Target, the phosphatase NudJ from Pseudomonadota: MERSWKPNVTVASVVERDGRFLMVEEHTADGLRFNQPAGHVEFGESLVDAAVRETLEETAHGFVPEYLVGIYQWTVPGSKLTYLRFAFGGAVGDEQPGRTLDDGIVRAVWLTPEELRACRERHRSPLVLQVVEDWIAGRRYGLELIRHHPV

Starting binder, a 70-residue miniprotein: RSEETRALIELLRRKIRRLRKEMDGYEMYLASPARQELGASPEEIARKRAEYEAVKATYEALEEILEALQ

The predicted pose of the binder on its target:
């Protein structure tokens, strides 16, 4: 299905608690993979709201975004399949009881950076570790950078 | 719009979002020219393509239903 090229615009949440990062383990065509809570931005939805929605749907946690960590453009090697990902950093509350996670989500888990580095082949993309490393390195941009004109 | 219709629309949107993400995985798998280098057989690649096309067909059908409800 090739038409004029456009990137996939996605959001992700970066949440650190006690030296561990909130991750999702999910089924993919390549097997089980780890990613941040993440997904496509919907028509009319702000980037920040998309990050809150995806985190809730995939982990049952209410995400409170505080920063932009970075904007990441990644093309699947050897293809034109491109992702433009906005990674937001912040905090979550407790897991909300009774919420059903999205189909294909095996679990939400908290992993250390060492655990993530030890299983790079199990990451959805190189962005998974890069975003964590950027957070550890202290990359923080104010959310006022993100301006949403409602539809 | 009734409460039942509104609830159905939200359910469909959530399912469509999940299918879109499932398609991402297939598209990444199928887009990589290195699949044969990683040991994937032509039969495995064909099965993944068939799975992808089935997911895509469901996604498109649900999008049509959602459009009709709005």
């Amino acid at each position: 299905m090739e038409r004029s090229w456009k990137p996939n615009v996605t959001v992700a949440s970066v949440v650190e608690r006690d030296g561990r990062f909130l991750m999702v383990e999910e089924h993919t065509a390549d097997g089980l993979r780890f990613n941040q809570p993440a997904g496509h931005v919907e028509f009319g939805e702000s980037l920040v709201d998309a990050a809150v929605r995806e985190t809730l749907e995939e982990t049952a946690h209410g995400f409170v975004p505080e920063y932009l960590v970075g904007i990441y453009q990644w093309t699947v090697p050897g293809s034109k399949l491109t992702y433009l990902r906005f990674a937001f950093g912040g905090a979550v509350g407790d897991e909300q009881p009774g919420r059903t996670l999205d189909d294909g989500i095996v679990r939400a888990v908290w992993l250390t950076p060492e655990e993530l580095r030890a299983c790079r082949e199990r990451h959805r993309s190189p962005l998974v570790l890069q975003v964590v490393e950027d957070w550890i390195a202290g990359r923080r941009y104010g959310l006022e950078l993100i301006r949403h004109h409602p539809v | 719009r009734s409460e039942e219709t509104r609830a159905l629309i939200e359910l469909l949107r959530r399912k469509i979002r999940r299918l879109r993400k499932e398609m991402d995985g297939y598209e990444m798998y199928l887009a990589s020219p290195a699949r044969q280098e990683l040991g994937a057989s032509p039969e495995e690649i064909a099965r993944k393509r068939a799975e992808y096309e089935a997911v895509k067909a469901t996604y498109e059908a649900l999008e049509e239903i959602l459009e009709a409800l709005q």

The site combines an acidic patch (target Glu54, Glu57, Glu58, Asp102 and Asp103), strands bearing His40, Trp74 and Tyr83, and a loop from Thr28 to Asp30. The binder meets it mainly with its first helix. All structures and binding outcomes here are predictions from modeled interfaces, not measurements. Every mutation is in the binder, and each design is compared with the running best, initially the starting sequence.

How does R14K+K21N+Y29W+P33M fare?

Prediction: It is computed to be strongly unfavorable. Binder Arg14 holds target Glu57, Thr100 and Asp102, whereas the shorter lysine finds no steady partner. Asn21 trades a salt bridge to target Glu58 for hydrogen bonds to Glu26 and Arg124. Trp29 touches only target Asp30, and Met33 has no stable contact. Lost charge pairing is a plausible cause.

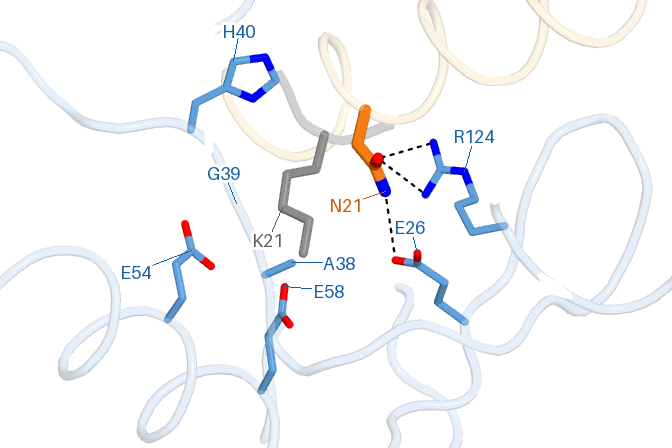
K21N near target Glu26, Glu58 and Arg124, with the old side chain gray, the new one orange and target residues blue. Each close-up shows one of several predicted models, with close polar atoms joined by dashes; the text counts only contacts that most of the models share.

What happens with R17Q+R20Y+K21R+K56I?

Prediction: A far weaker binder is expected, with no reliable placement on the target. Gln17 cannot reproduce the arginine's salt bridges to target Glu42 and Glu57, and Tyr20 replaces an arginine resting on target His40. Position 21 stays positive and position 56 had no steady contact, but the individual effects cannot be separated.

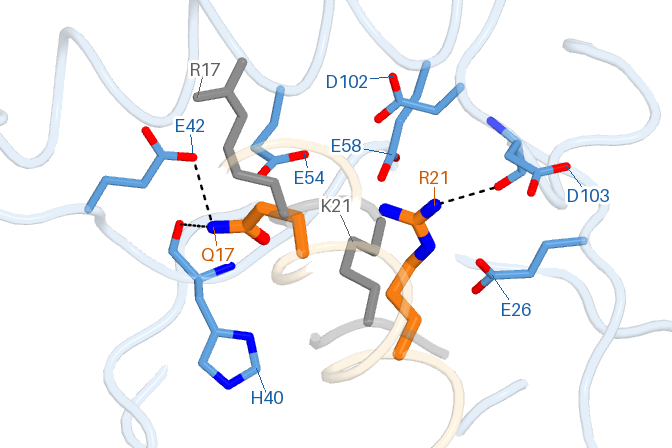
K21R and R17Q near target Glu42, Glu54 and Glu58.

What does R18N+G25S+Y29W+L38K do?

Prediction: This combination is computed to be favorable and becomes the running best. Asn18 gives up a salt bridge to target Glu26 but still lies against Asp102 and Asp103. Where glycine made only glancing contact, Ser25 meets target Thr28 and hydrogen-bonds to the Ala29 backbone. Trp29 keeps the tyrosine's contacts with target Ala29 and Asp30, while loop residue Lys38 has no steady partner. The serine's new bond may help, though it is not tested alone.

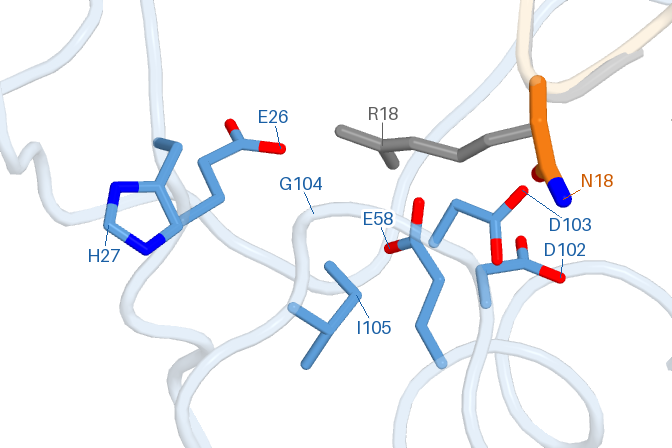
R18N beside target Glu26, Asp102 and Asp103.

How does R20S+K21V+R35M+K48E compare?

Prediction: The set is predicted to be severely damaging, and the pose becomes uncertain. In the running best, binder Lys21 pairs with target Glu54, Glu58 and Asp102, and loop residue Arg35 pairs with target Asp30. Lys48, on the second helix, bonds to the target's Ala29 backbone. Removing these charges along with Arg20 probably suits such an acidic surface poorly.

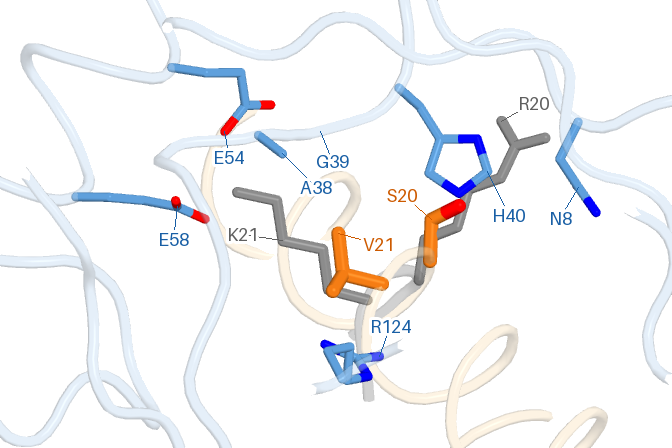
K21V and R20S, overlaid on the earlier pose, near target His40, Glu54 and Glu58.

What is the effect of R14Y+W29V?

Prediction: The design is expected to be a weaker binder. Tyr14 hydrogen-bonds to target Asp102 but loses the arginine's salt bridge and its bonds to the Glu57 and Thr100 backbones. Val29 still touches target Ala29 and Asp30, making position 14 the likelier cause.

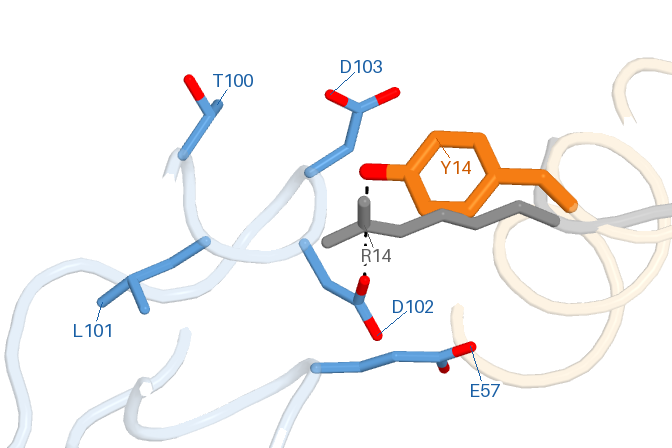
R14Y near target Glu57, Thr100 and Asp102.

Where does R20F+S25G+W29K+K48E lead?

Prediction: The result is computed to be highly unfavorable, with no trustworthy pose. Binder positions 25, 29 and 48 all hold the target loop around Ala29, and glycine lacks the serine's hydroxyl. That grip may be disturbed, as may the contact between position 20 and target His40.

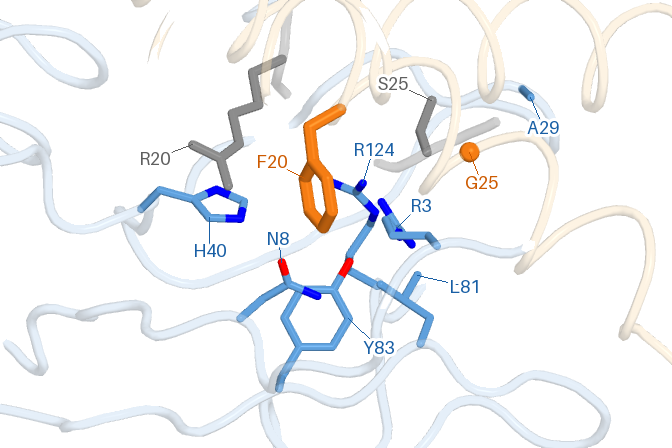
R20F and S25G near target Ala29, His40 and Tyr83.

And R14Y+N18H?

Prediction: The pair is predicted to be damaging. Tyr14 again keeps only a hydrogen bond to target Asp102. His18 merely brushes target Asp103, where asparagine lay against both aspartates. Two weaker designs now share R14Y, suggesting that a hydroxyl cannot replace arginine's charged, branched tip.

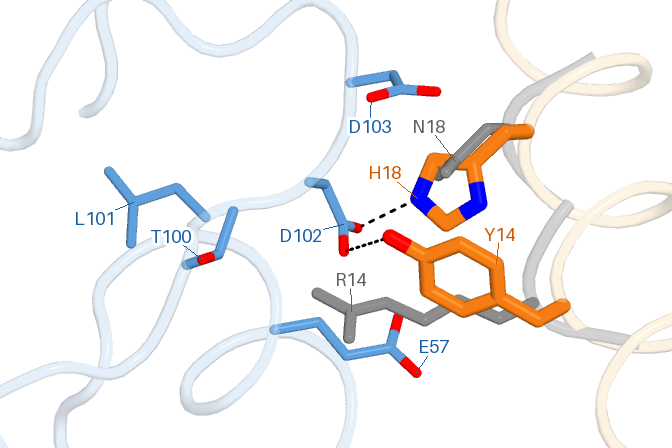
R14Y and N18H near target Glu57, Asp102 and Asp103.

What comes of R17K+N18Y+D24E+M28L?

Prediction: Binding is expected to be much weaker. Lys17 keeps a salt bridge to target Glu57 but leaves Glu42 for Glu54 and Asp102, while binder Arg14 loses its links to target Asp102 and Thr100. Tyr18 shifts to target Asp103 and Gly104. Glu24 still bonds to target His40 but no longer nestles against it, and Leu28 moves from target Tyr83 to Trp74 and Val76. The new contacts apparently fail to repay those displaced.

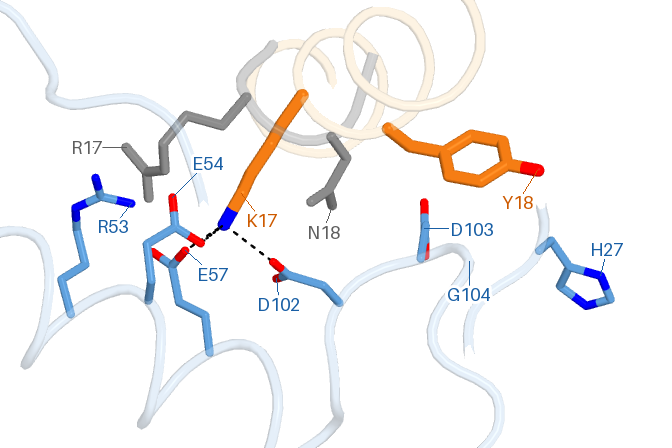
R17K and N18Y near target Glu54, Glu57, Asp102 and Asp103.

How does the target receive K15N+N18K+M28W+S32W?

Prediction: These mutations are computed to be very unfavorable. Asn15 loses a salt bridge to target Asp103, and Lys18 picks one up while leaving Asp102. Trp28 abandons target Tyr83 for Trp74, Val76 and Arg124, and the loop's Trp32 reaches target Val76 and Pro77. The contacts do not clearly explain so large a loss, although position 28 has again left Tyr83.

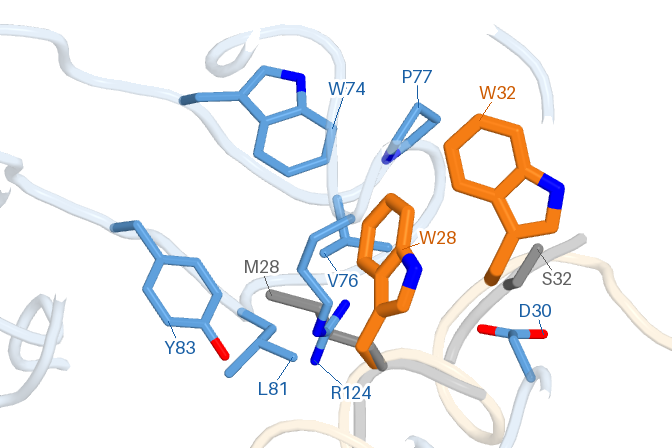
M28W and S32W near target Trp74, Val76, Pro77 and Tyr83.

What about D24W+S25I+W29Y+A31Y?

Prediction: A much weaker binder is expected, and its position is unresolved. Binder Asp24 and Ser25 are small polar residues that hydrogen-bond to target His40 and Ala29, respectively, so bulky hydrophobic replacements may crowd the site. Tyr29 restores the starting residue, while Tyr31 adds bulk near target Val76 and Leu81.

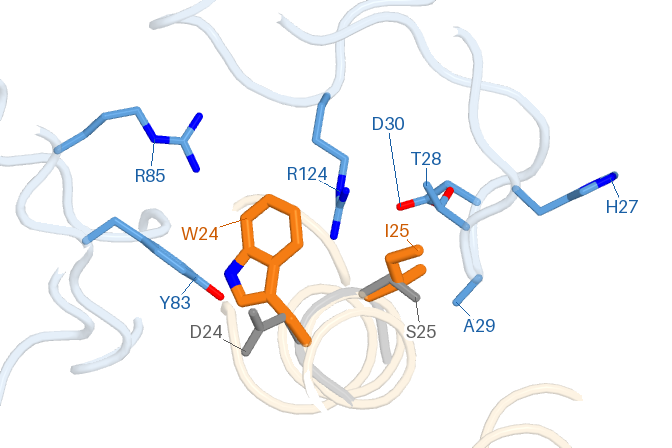
D24W and S25I, overlaid on the earlier pose, near target Thr28, Ala29 and Tyr83.

How does R20A+M28H turn out?

Prediction: The two together are predicted to be heavily damaging, leaving no dependable pose. Alanine lacks arginine's reach toward target His40, and histidine puts a polar ring where flexible methionine lay against target Tyr83. Neither original residue formed a salt bridge, so packing appears to matter too.

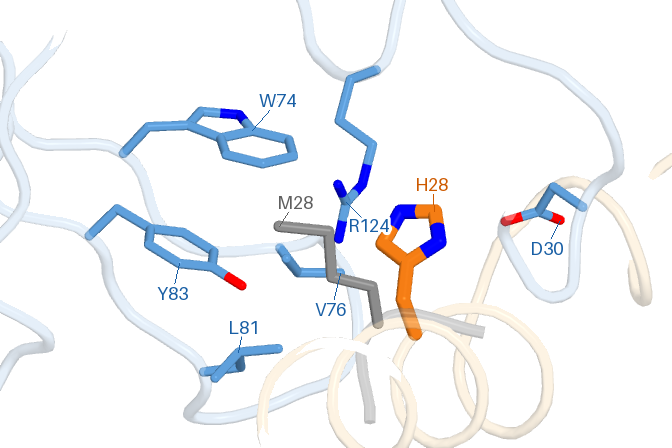
M28H near target Trp74, Val76 and Tyr83.

What follows from R14H+K21I+Y26Q+R35P?

Prediction: This design is computed to be deeply unfavorable and cannot be placed with confidence. It removes the positive residues pairing with target Glu54, Glu58, Asp102 and Asp30, plus a ring resting on target Ala29. Lost charge complementarity is again a likely contributor.

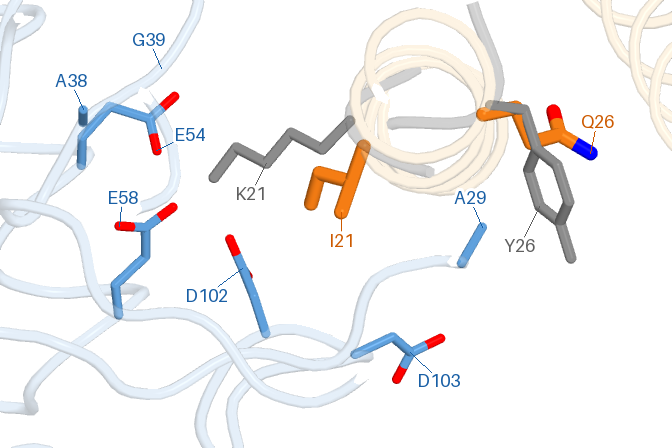
K21I and Y26Q near target Ala29, Glu54 and Glu58.

What does L11K+Y59H bring?

Prediction: The pair is predicted to be advantageous and becomes the running best. Neither position, one on each helix, touches the target steadily before or after. Binder Arg14 is no longer close to the like-charged target Arg99, but Arg35 loses its salt bridge to target Asp30. The contacts leave the gain largely unexplained.

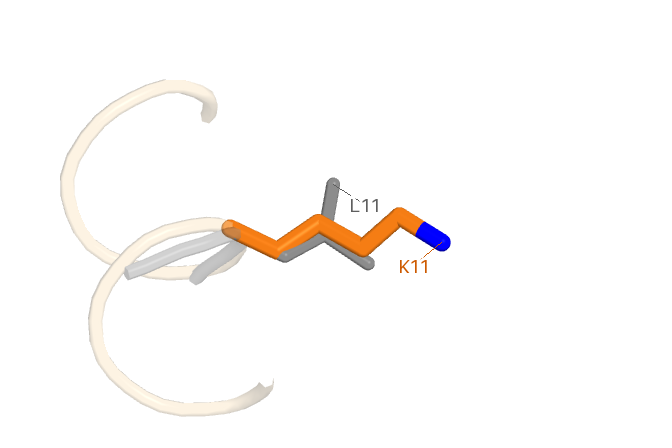
L11K, with no target residue close enough to draw.

How does R20A+K21T+S32F+K38S perform?

Prediction: Far weaker binding is expected, without a credible pose. Thr21 cannot form lysine's salt bridges, and Ala20 again shortens the side chain facing target His40. Ser38 removes a lysine that now pairs with target Asp30, while Phe32 enlarges a residue that only grazed target Val76.

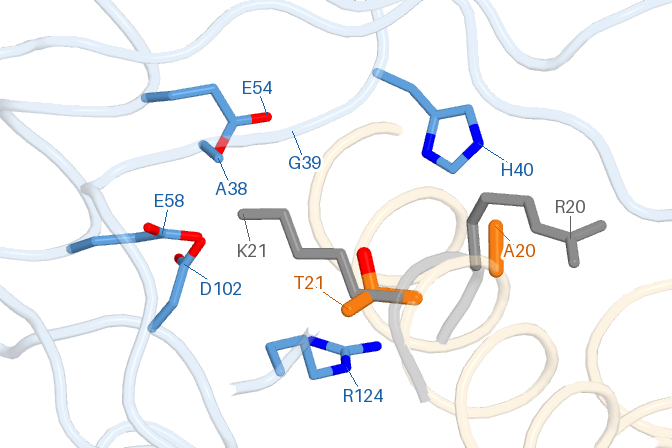
K21T and R20A near target His40, Glu54, Glu58 and Asp102.

What changes with I16R+S32T+A34K+Q36P?

Prediction: It is expected to be a stronger binder and becomes the running best. Arg16 just reaches target Glu42, and Thr32 skims target Val76 as serine did. Loop residues Lys34 and Pro36 have no steady contacts, and binder Pro33 stops resting on target Pro77. Added positive charge or a stiffer loop might help, but the contacts do not show why.

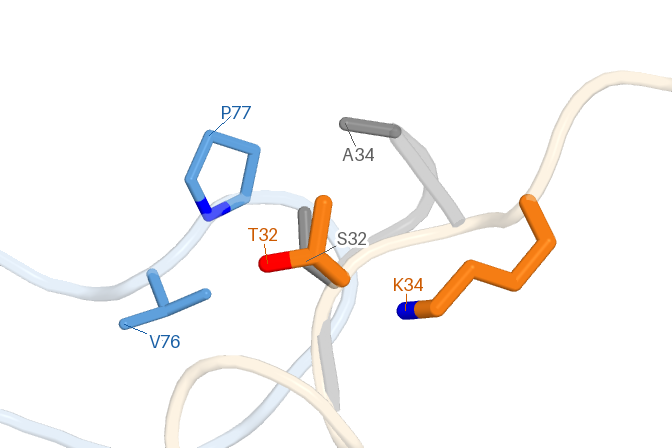
S32T and A34K with target Val76 and Pro77.

What results from R14E+D24E+Y26F+K48V?

Prediction: The combination is predicted to be very damaging, and the pose is in doubt. Glu14 brings a negative charge to the spot beside target Glu57 and Asp102, probably causing repulsion. Glu24 lengthens a side chain bonded to target His40 and Tyr83. Beside target Ala29, Phe26 drops a hydroxyl and Val48 removes a hydrogen-bonding amine.

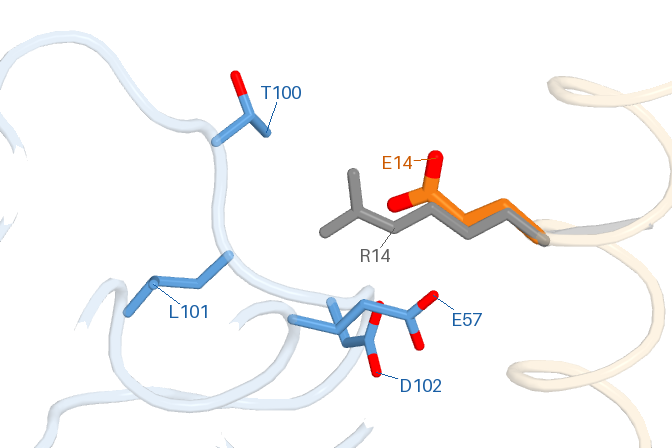
R14E, overlaid on the earlier pose, near target Glu57, Thr100 and Asp102.

The best design overall carries R18N+G25S+Y29W+L38K, L11K+Y59H and I16R+S32T+A34K+Q36P. It has a confidently modeled interface and is expected to be a far stronger binder than the start.

Final binder: RSEETRALIEKLRRKRRNLRKEMDSYEMWLATPKRPEKGASPEEIARKRAEYEAVKATHEALEEILEALQ

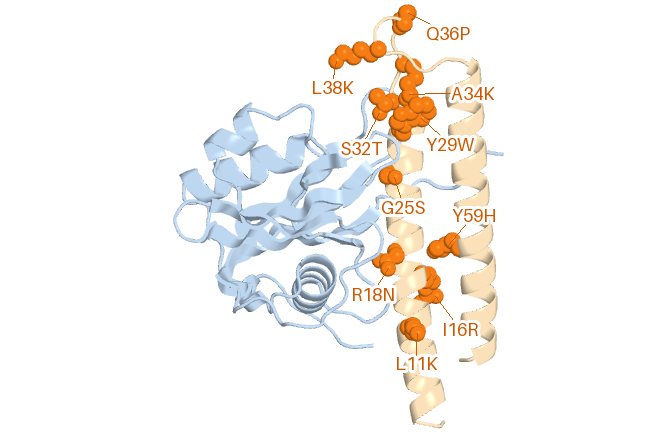
The final complex, with the target pale blue, the binder pale orange and side chains that differ from the start as orange spheres.

Since no mutation is tested alone, the lessons rest on recurring patterns. The predictions favor long, positive side chains facing the target's acidic patch: binder Arg14 at Glu57, Thr100 and Asp102, Arg17 at Glu42 and Glu57, and Lys21 at Glu54, Glu58 and Asp102. A compact Asn18 suits the target's Asp102 and Asp103 loop.

Against the strands, they favor binder Arg20 on target His40, a short Asp24 bonding to target His40 and Tyr83, and a flexible Met28 on target Trp74 and Tyr83. The target loop around Ala29 is held by a small polar Ser25, aromatic Tyr26 and Trp29, and the amine of Lys48, all from the binder.

The predictions argue against removing or reversing the central positive charges, adding bulk at binder positions 24 and 25, or replacing Arg20 or Met28. Even designs containing swaps between arginine and lysine at 14, 17 or 21 fare poorly. Every predicted gain leaves those three residues intact and makes its changes around them.